# Editing a minibinder against a Flavobacteriales protein

The target is a carboxypeptidase regulatory-like domain-containing protein from a Flavobacteriales bacterium.

Target sequence: MNKYILLLSALIMITPVALAQEESKYHIGRETAVENPVPGEGMIKGSVHSLHHLGHLAETEIDVTDGRQVEVDKHGRFEFEVDAGTHKIIVSHKGYKDLIIDKIVITEGKEVHINIALAPIEEEKKKKKN

Starting binder: QHHFMFSRDQLRQLFVDYILDQQGIRKVSQETVEELEEMFDEIVEQDPGIKEELSVLFREFLDESQ

All structures and binding effects here are computed estimates that only experiments could confirm.

## The N-terminal loop and helix 3

Introducing H3→L/F4→R in the first step is predicted to lower binding sharply. Binder H3 has no regular partner, but F4 rests against the target's L51, H52 and L54. The variant cannot be placed reliably, perhaps because it loses that nonpolar contact, though either edit could contribute. The starting design remains the baseline.

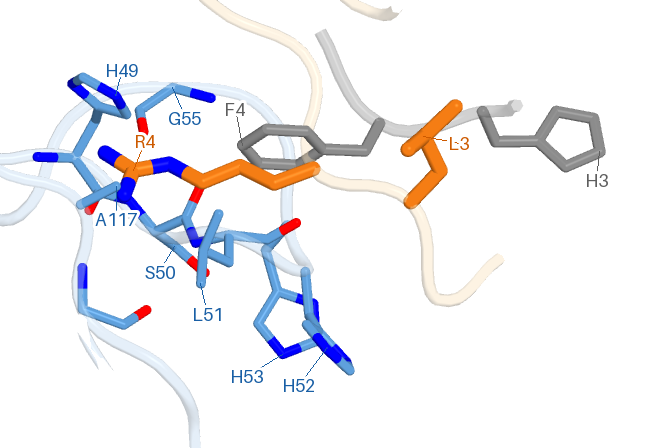
H3→L/F4→R overlaid on the baseline pose near target L51, H52 and H53, with old side chains gray, new ones orange and target residues blue. Throughout, dashed lines are the polar contacts of just the one model drawn; only those that persist from model to model count as bonds in the text.

With K51→M, in helix 3, predicted binding goes down. Neither side chain makes a lasting contact with the target, yet the binder shifts and its R26 loses a salt bridge to target E31. The contacts don't explain how the change travels, and the edit is dropped.

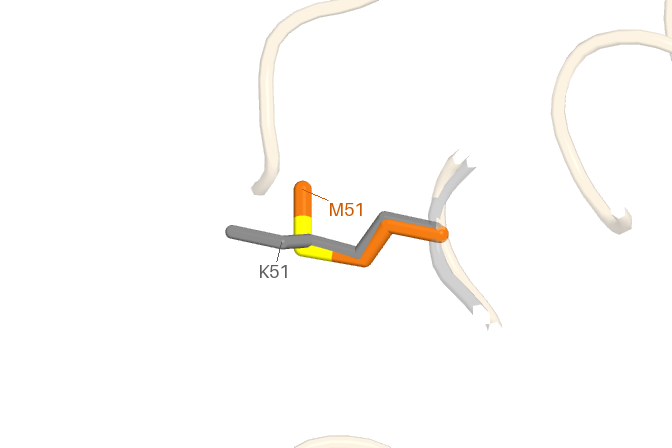
K51→M with the old binder overlaid on the new pose, and no target residue near enough to draw.

F4→R alone makes the modelled binder bind much worse. Again there is no dependable placement, so the arginine can do the damage without H3→L. In this design, the ring's contact with the target's L51–L54 loop appears to help hold the binder in position. F4 stays.

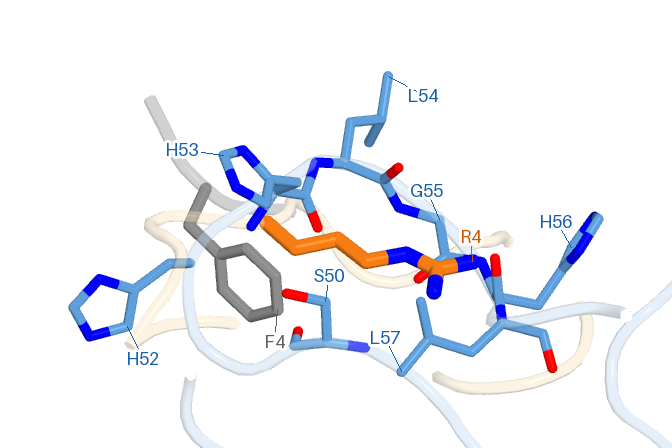
F4→R overlaid on the baseline pose beside target H52, H53 and L54.

Introducing S29→Q/F61→T is expected to cut binding steeply. Binder S29, in the middle loop, only grazes target T32, while F61 in helix 3 lies against target H27. Threonine offers much less surface than a phenyl ring, but with two edits and no trustworthy pose I can't assign the loss. Neither is kept.

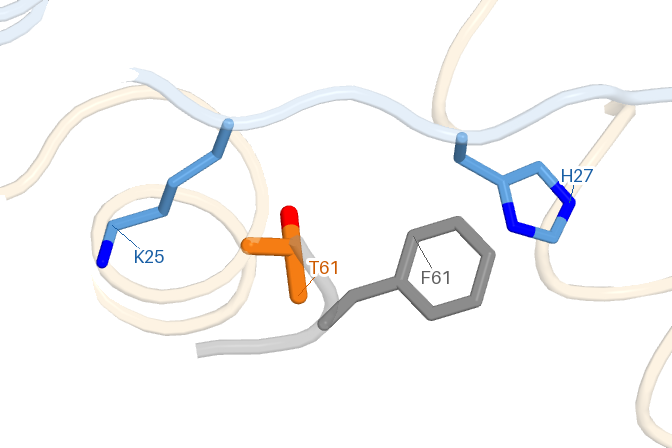
F61→T overlaid on the baseline pose near target K25 and H27.

What happens to predicted binding with F4→K/F61→H is that it falls a long way. Both binder phenylalanines become more polar, one facing the target's L51–L54 loop and the other its H27, and the docking becomes uncertain. Lysine may share arginine's difficulty at position 4, although this step doesn't isolate it. The baseline stands.

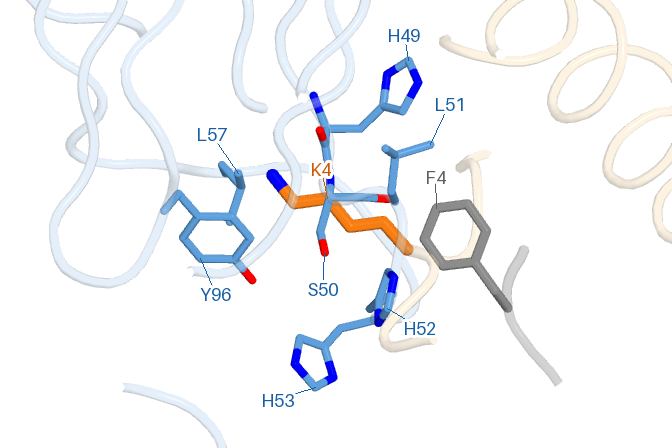
F4→K overlaid on the baseline pose beside target L51, H52 and H53.

## Helix 1 and the contacts around it

Q10→Y/K51→M makes the binder bind far better in the prediction. Binder Q10, in helix 1, hydrogen-bonds to the backbone of target V48 and touches H49. Tyrosine spreads across target S47, H49, H56 and I116 and hydrogen-bonds to the I116 backbone. Binder S7 also gains hydrogen bonds to target H49 and H56, and D17 meets target H27, while Q66 loses its bond to the target's Y26 backbone.

M51 still has no regular partner and was unfavorable alone, so the gain points to Y10. A broad ring with a polar tip seems well suited to bridging two neighboring target strands. Both edits enter the baseline.

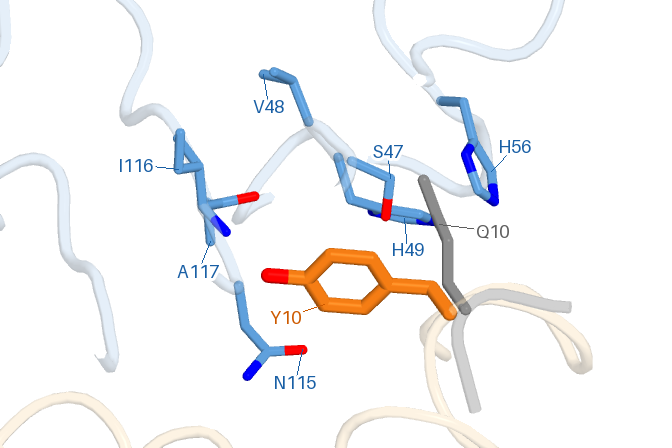
Q10→Y among target S47, V48, H49, H56 and I116.

Introducing L20→I/K27→Q should leave predicted binding about where it is. Isoleucine keeps the binder's contact with target R30, and Q27 stays against target E31 while adding hydrogen bonds to E31 and K110. Farther off, the binder's C-terminal end trades the D63 salt bridge with target K25 for other contacts, including backbone hydrogen bonds. Gains and losses may cancel, and the pair is not adopted.

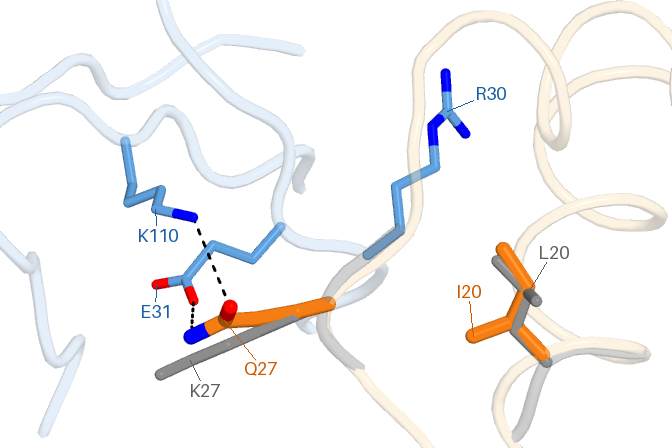
L20→I/K27→Q near target R30, E31 and K110, with the old binder overlaid on the new pose.

With S7→T/S65→Y, computed binding drops heavily. Binder S7 had bonded to target H49 and H56, and S65 to target H27, but neither replacement holds a contact. The binder shifts, Y10 loses its nonpolar contact with target I116, and the D63 salt bridge goes too. One or both serine sites may lack room for a larger residue, and both serines stay.

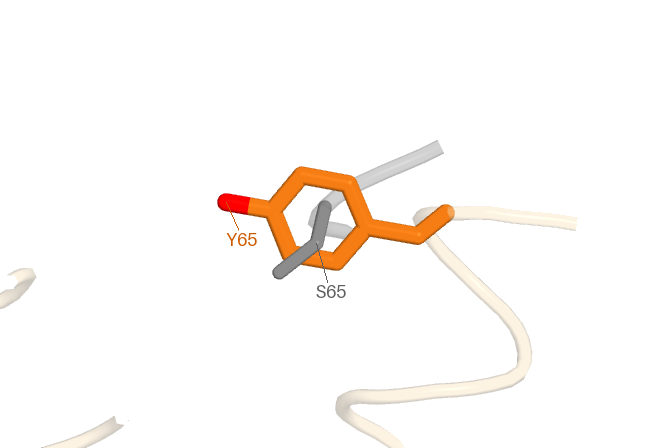
S65→Y with the old binder overlaid on the new pose, and no target residue within drawing range.

V33→I, in helix 2, makes the modelled binder bind no differently to speak of. The longer side chain keeps target R30 and reaches T32, which also gains a hydrogen bond from the binder's V28 backbone. There seems to be room for an extra carbon but little reward for it, so V33 remains.

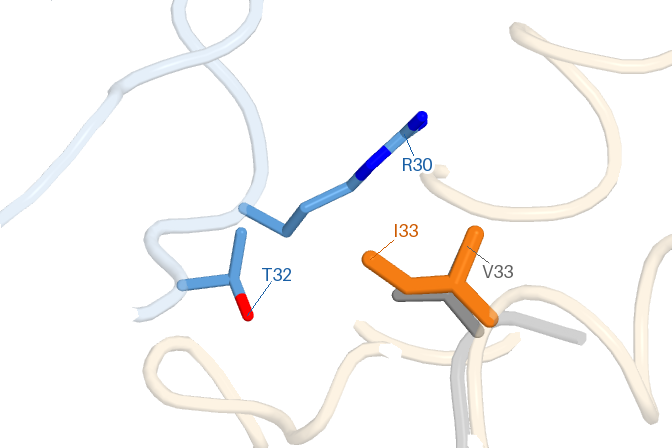
V33→I beside target R30 and T32.

## The two ends of the binder

Introducing L62→V is predicted to lower binding. Binder L62 spans target K25, Y26 and H27, whereas the shorter valine reaches only the first two. Binder D17 and S65 also lose packing against that histidine. Leucine's reach probably keeps helix 3 snug along this strand, and it is retained.

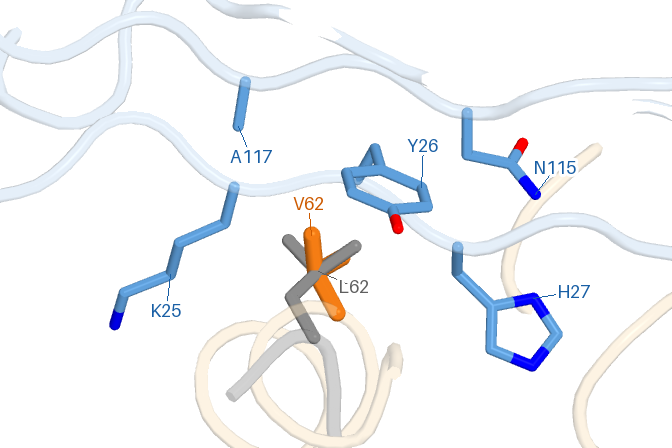
L62→V against target K25, Y26 and H27.

What happens to predicted binding when F4→R is made on the current baseline is that it goes up. Here binder F4 touches target L51, H52 and H53; arginine keeps H52 and forms a salt bridge with target E22. Binder Q66 recovers its bond to the target's Y26 backbone, though Y10 loses touch with target S47.

This same edit was very costly in the starting design. My inference is that, with Y10 and S7 securing the region, the binder no longer depends on the phenyl ring and can profit from a charge pair. R4 joins the baseline.

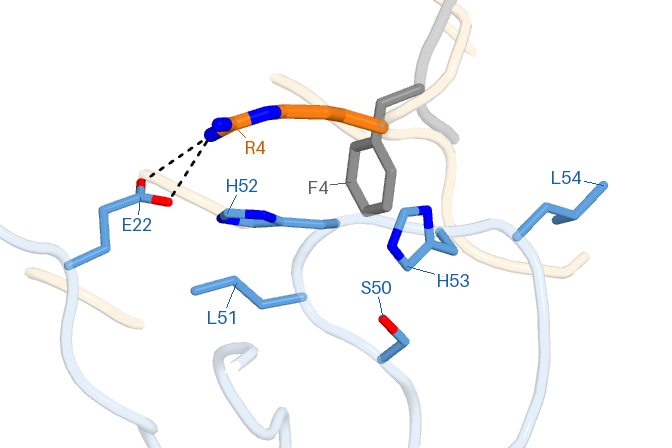
F4→R with target E22, L51, H52 and H53.

## The loops and their adjoining helices

D21→G/K27→F makes the binder bind far worse by prediction. Binder D21 only brushes target H27, and K27 lies alongside target E31. Glycine could loosen helix 1, and phenylalanine removes a positive charge next to an acid, but the variant has no reliable pose in which to check either idea. Both edits are discarded.

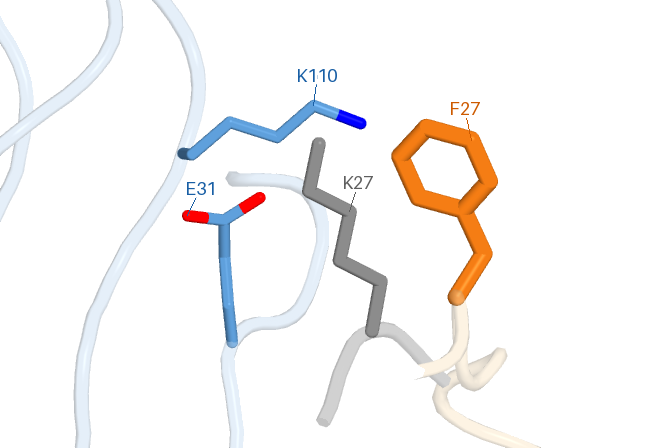
K27→F overlaid on the baseline pose near target E31 and K110.

Introducing S7→D is expected to weaken binding greatly. Binder S7 bonds to target H49 through its backbone and also bonds to H56. Aspartate still touches and hydrogen-bonds to H49 but lets go of H56. Together with the earlier threonine variant, this suggests that serine's small hydroxyl side chain fits these histidines particularly well. S7 stays.

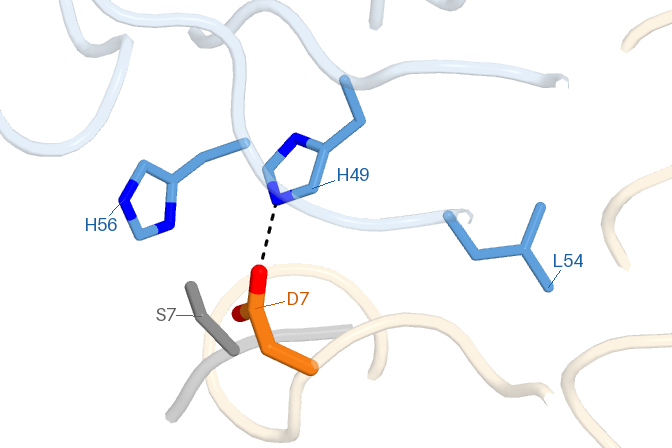
S7→D near target H49, L54 and H56.

With Y10→L/R26→K, predicted binding plunges, and the binder's position is no longer well defined. Leucine lacks the ring and hydroxyl with which Y10 engages target H49 and I116. Lysine keeps the charge of binder R26 but may pair less well with target E31. The two effects can't be separated, and the baseline is unchanged.

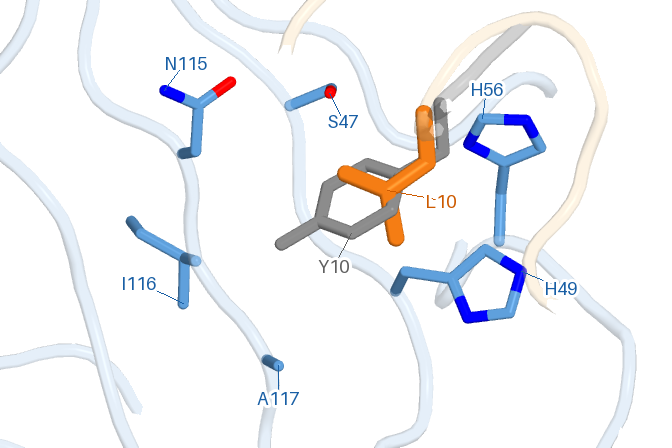
Y10→L overlaid on the baseline pose among target H49, H56 and I116.

Q30→I, in helix 2, makes the modelled binder bind much worse. The glutamine merely skims target T32 and E111, while isoleucine settles against T32 and the whole binder moves. That local contact doesn't explain the loss, though a branched nonpolar residue may suit this polar edge poorly. The edit is set aside.

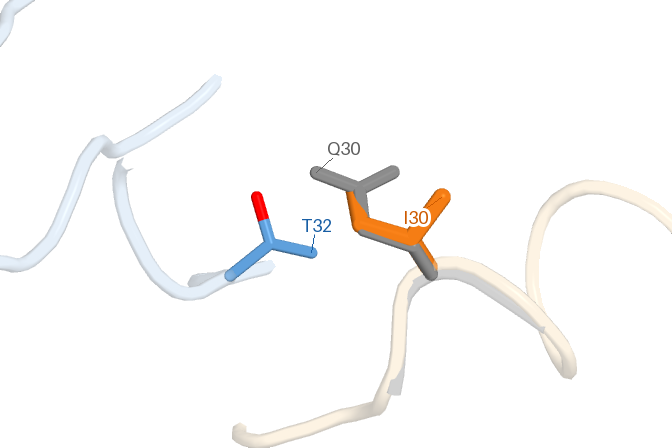
Q30→I beside target T32, with the old binder overlaid on the new pose.

## Helix 3 and the middle loop

Introducing F61→M/L62→Q is predicted to reduce binding severely. Binder F61 covers target H27 and L62 covers K25 and Y26, and without them no convincing pose emerges. Swapping a ring for a flexible chain and a leucine for an amide plausibly weakens this patch, though their shares are unknown. Neither edit is carried forward.

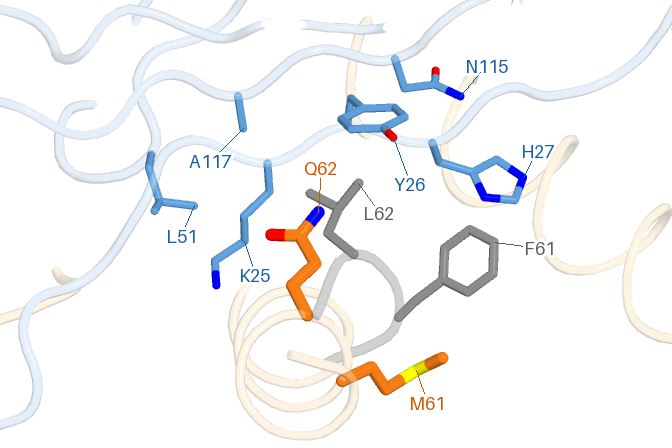
F61→M/L62→Q overlaid on the baseline pose along target K25, Y26 and H27.

What happens to computed binding with S29→V is that it falls steeply, leaving the docking in doubt. Binder S29 hardly reaches target T32, so direct contacts don't account for this. Serine may instead help shape the loop in which binder R26 and V28 make backbone bonds to target E31. It is kept.

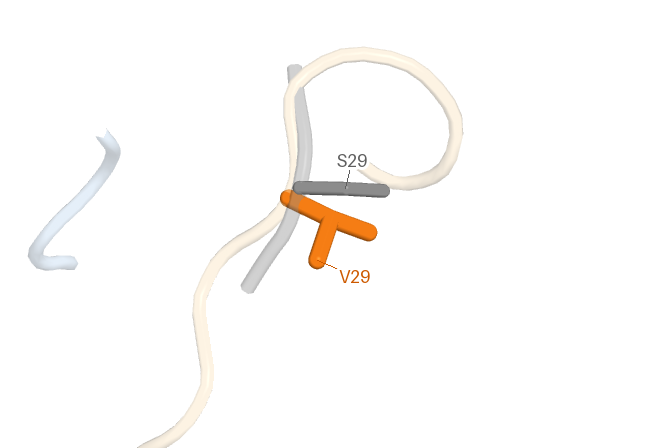
S29→V overlaid on the baseline pose, with no target residue close enough to show.

Q13→I/D63→W makes the binder bind far worse in the model. Binder Q13 had bonded to target R30 and touched H113; isoleucine has only a backbone bond to R30. Tryptophan gives up D63's salt bridge with target K25 and spreads over K25, Y26, N115, I116 and A117. The binder shifts and picks up contacts elsewhere, but S7 and Y10 lose their hydrogen bonds. The new surface apparently cannot repay those losses, and the pair is rejected.

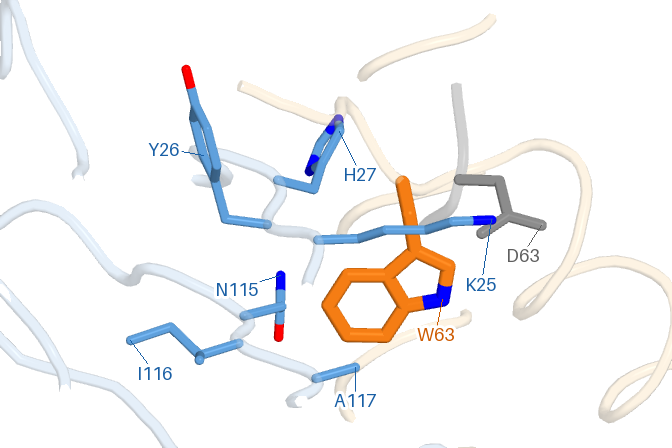
D63→W among target K25, Y26, N115, I116 and A117, with the old binder overlaid on the new pose.

## The interface as a whole

The best design carries F4→R/Q10→Y/K51→M. It has a confidently modelled interface and is predicted to bind far better than the start.

Final binder: QHHRMFSRDYLRQLFVDYILDQQGIRKVSQETVEELEEMFDEIVEQDPGIMEELSVLFREFLDESQ

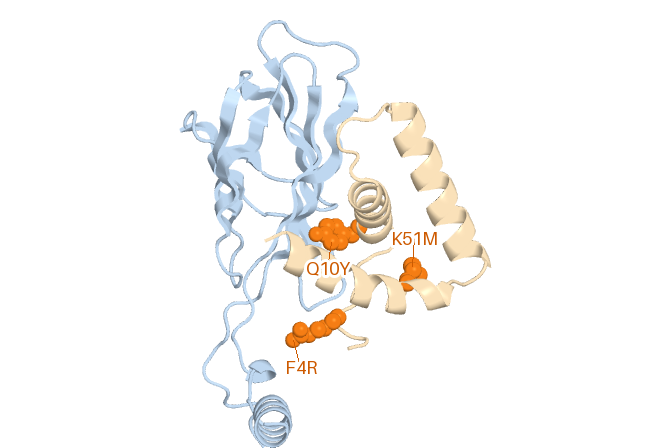
The final complex, with the target pale blue, the binder pale orange and side chains that differ from the start as orange spheres.

The predictions favor tyrosine at binder position 10, bridging target H49 and I116, with serine at 7 bonding to H49 and H56. With those contacts established, arginine at 4 is favored for pairing with target E22; in the starting design, phenylalanine does much better. M51 shows no benefit of its own.

In the center, the modelled interface surrounds target R30 with polar Q13, acidic D17 (never edited) and aliphatic residues at 16, 20, 28 and 33, while binder R26 pairs with target E31. Isoleucine is tolerated at 33, and at 20 alongside Q27. Along target K25–H27, the predictions favor leucine's reach at 62, and the best design keeps an aromatic 61, an acidic 63 and a small polar 65, though those three were changed only in pairs.

The predictions argue against aspartate at 7, a shorter side chain at 62, and branched nonpolar residues at 29 or 30, even though those two positions scarcely meet the target. They also discourage added bulk that comes at the cost of the hydrogen bonds made by S7 and Y10.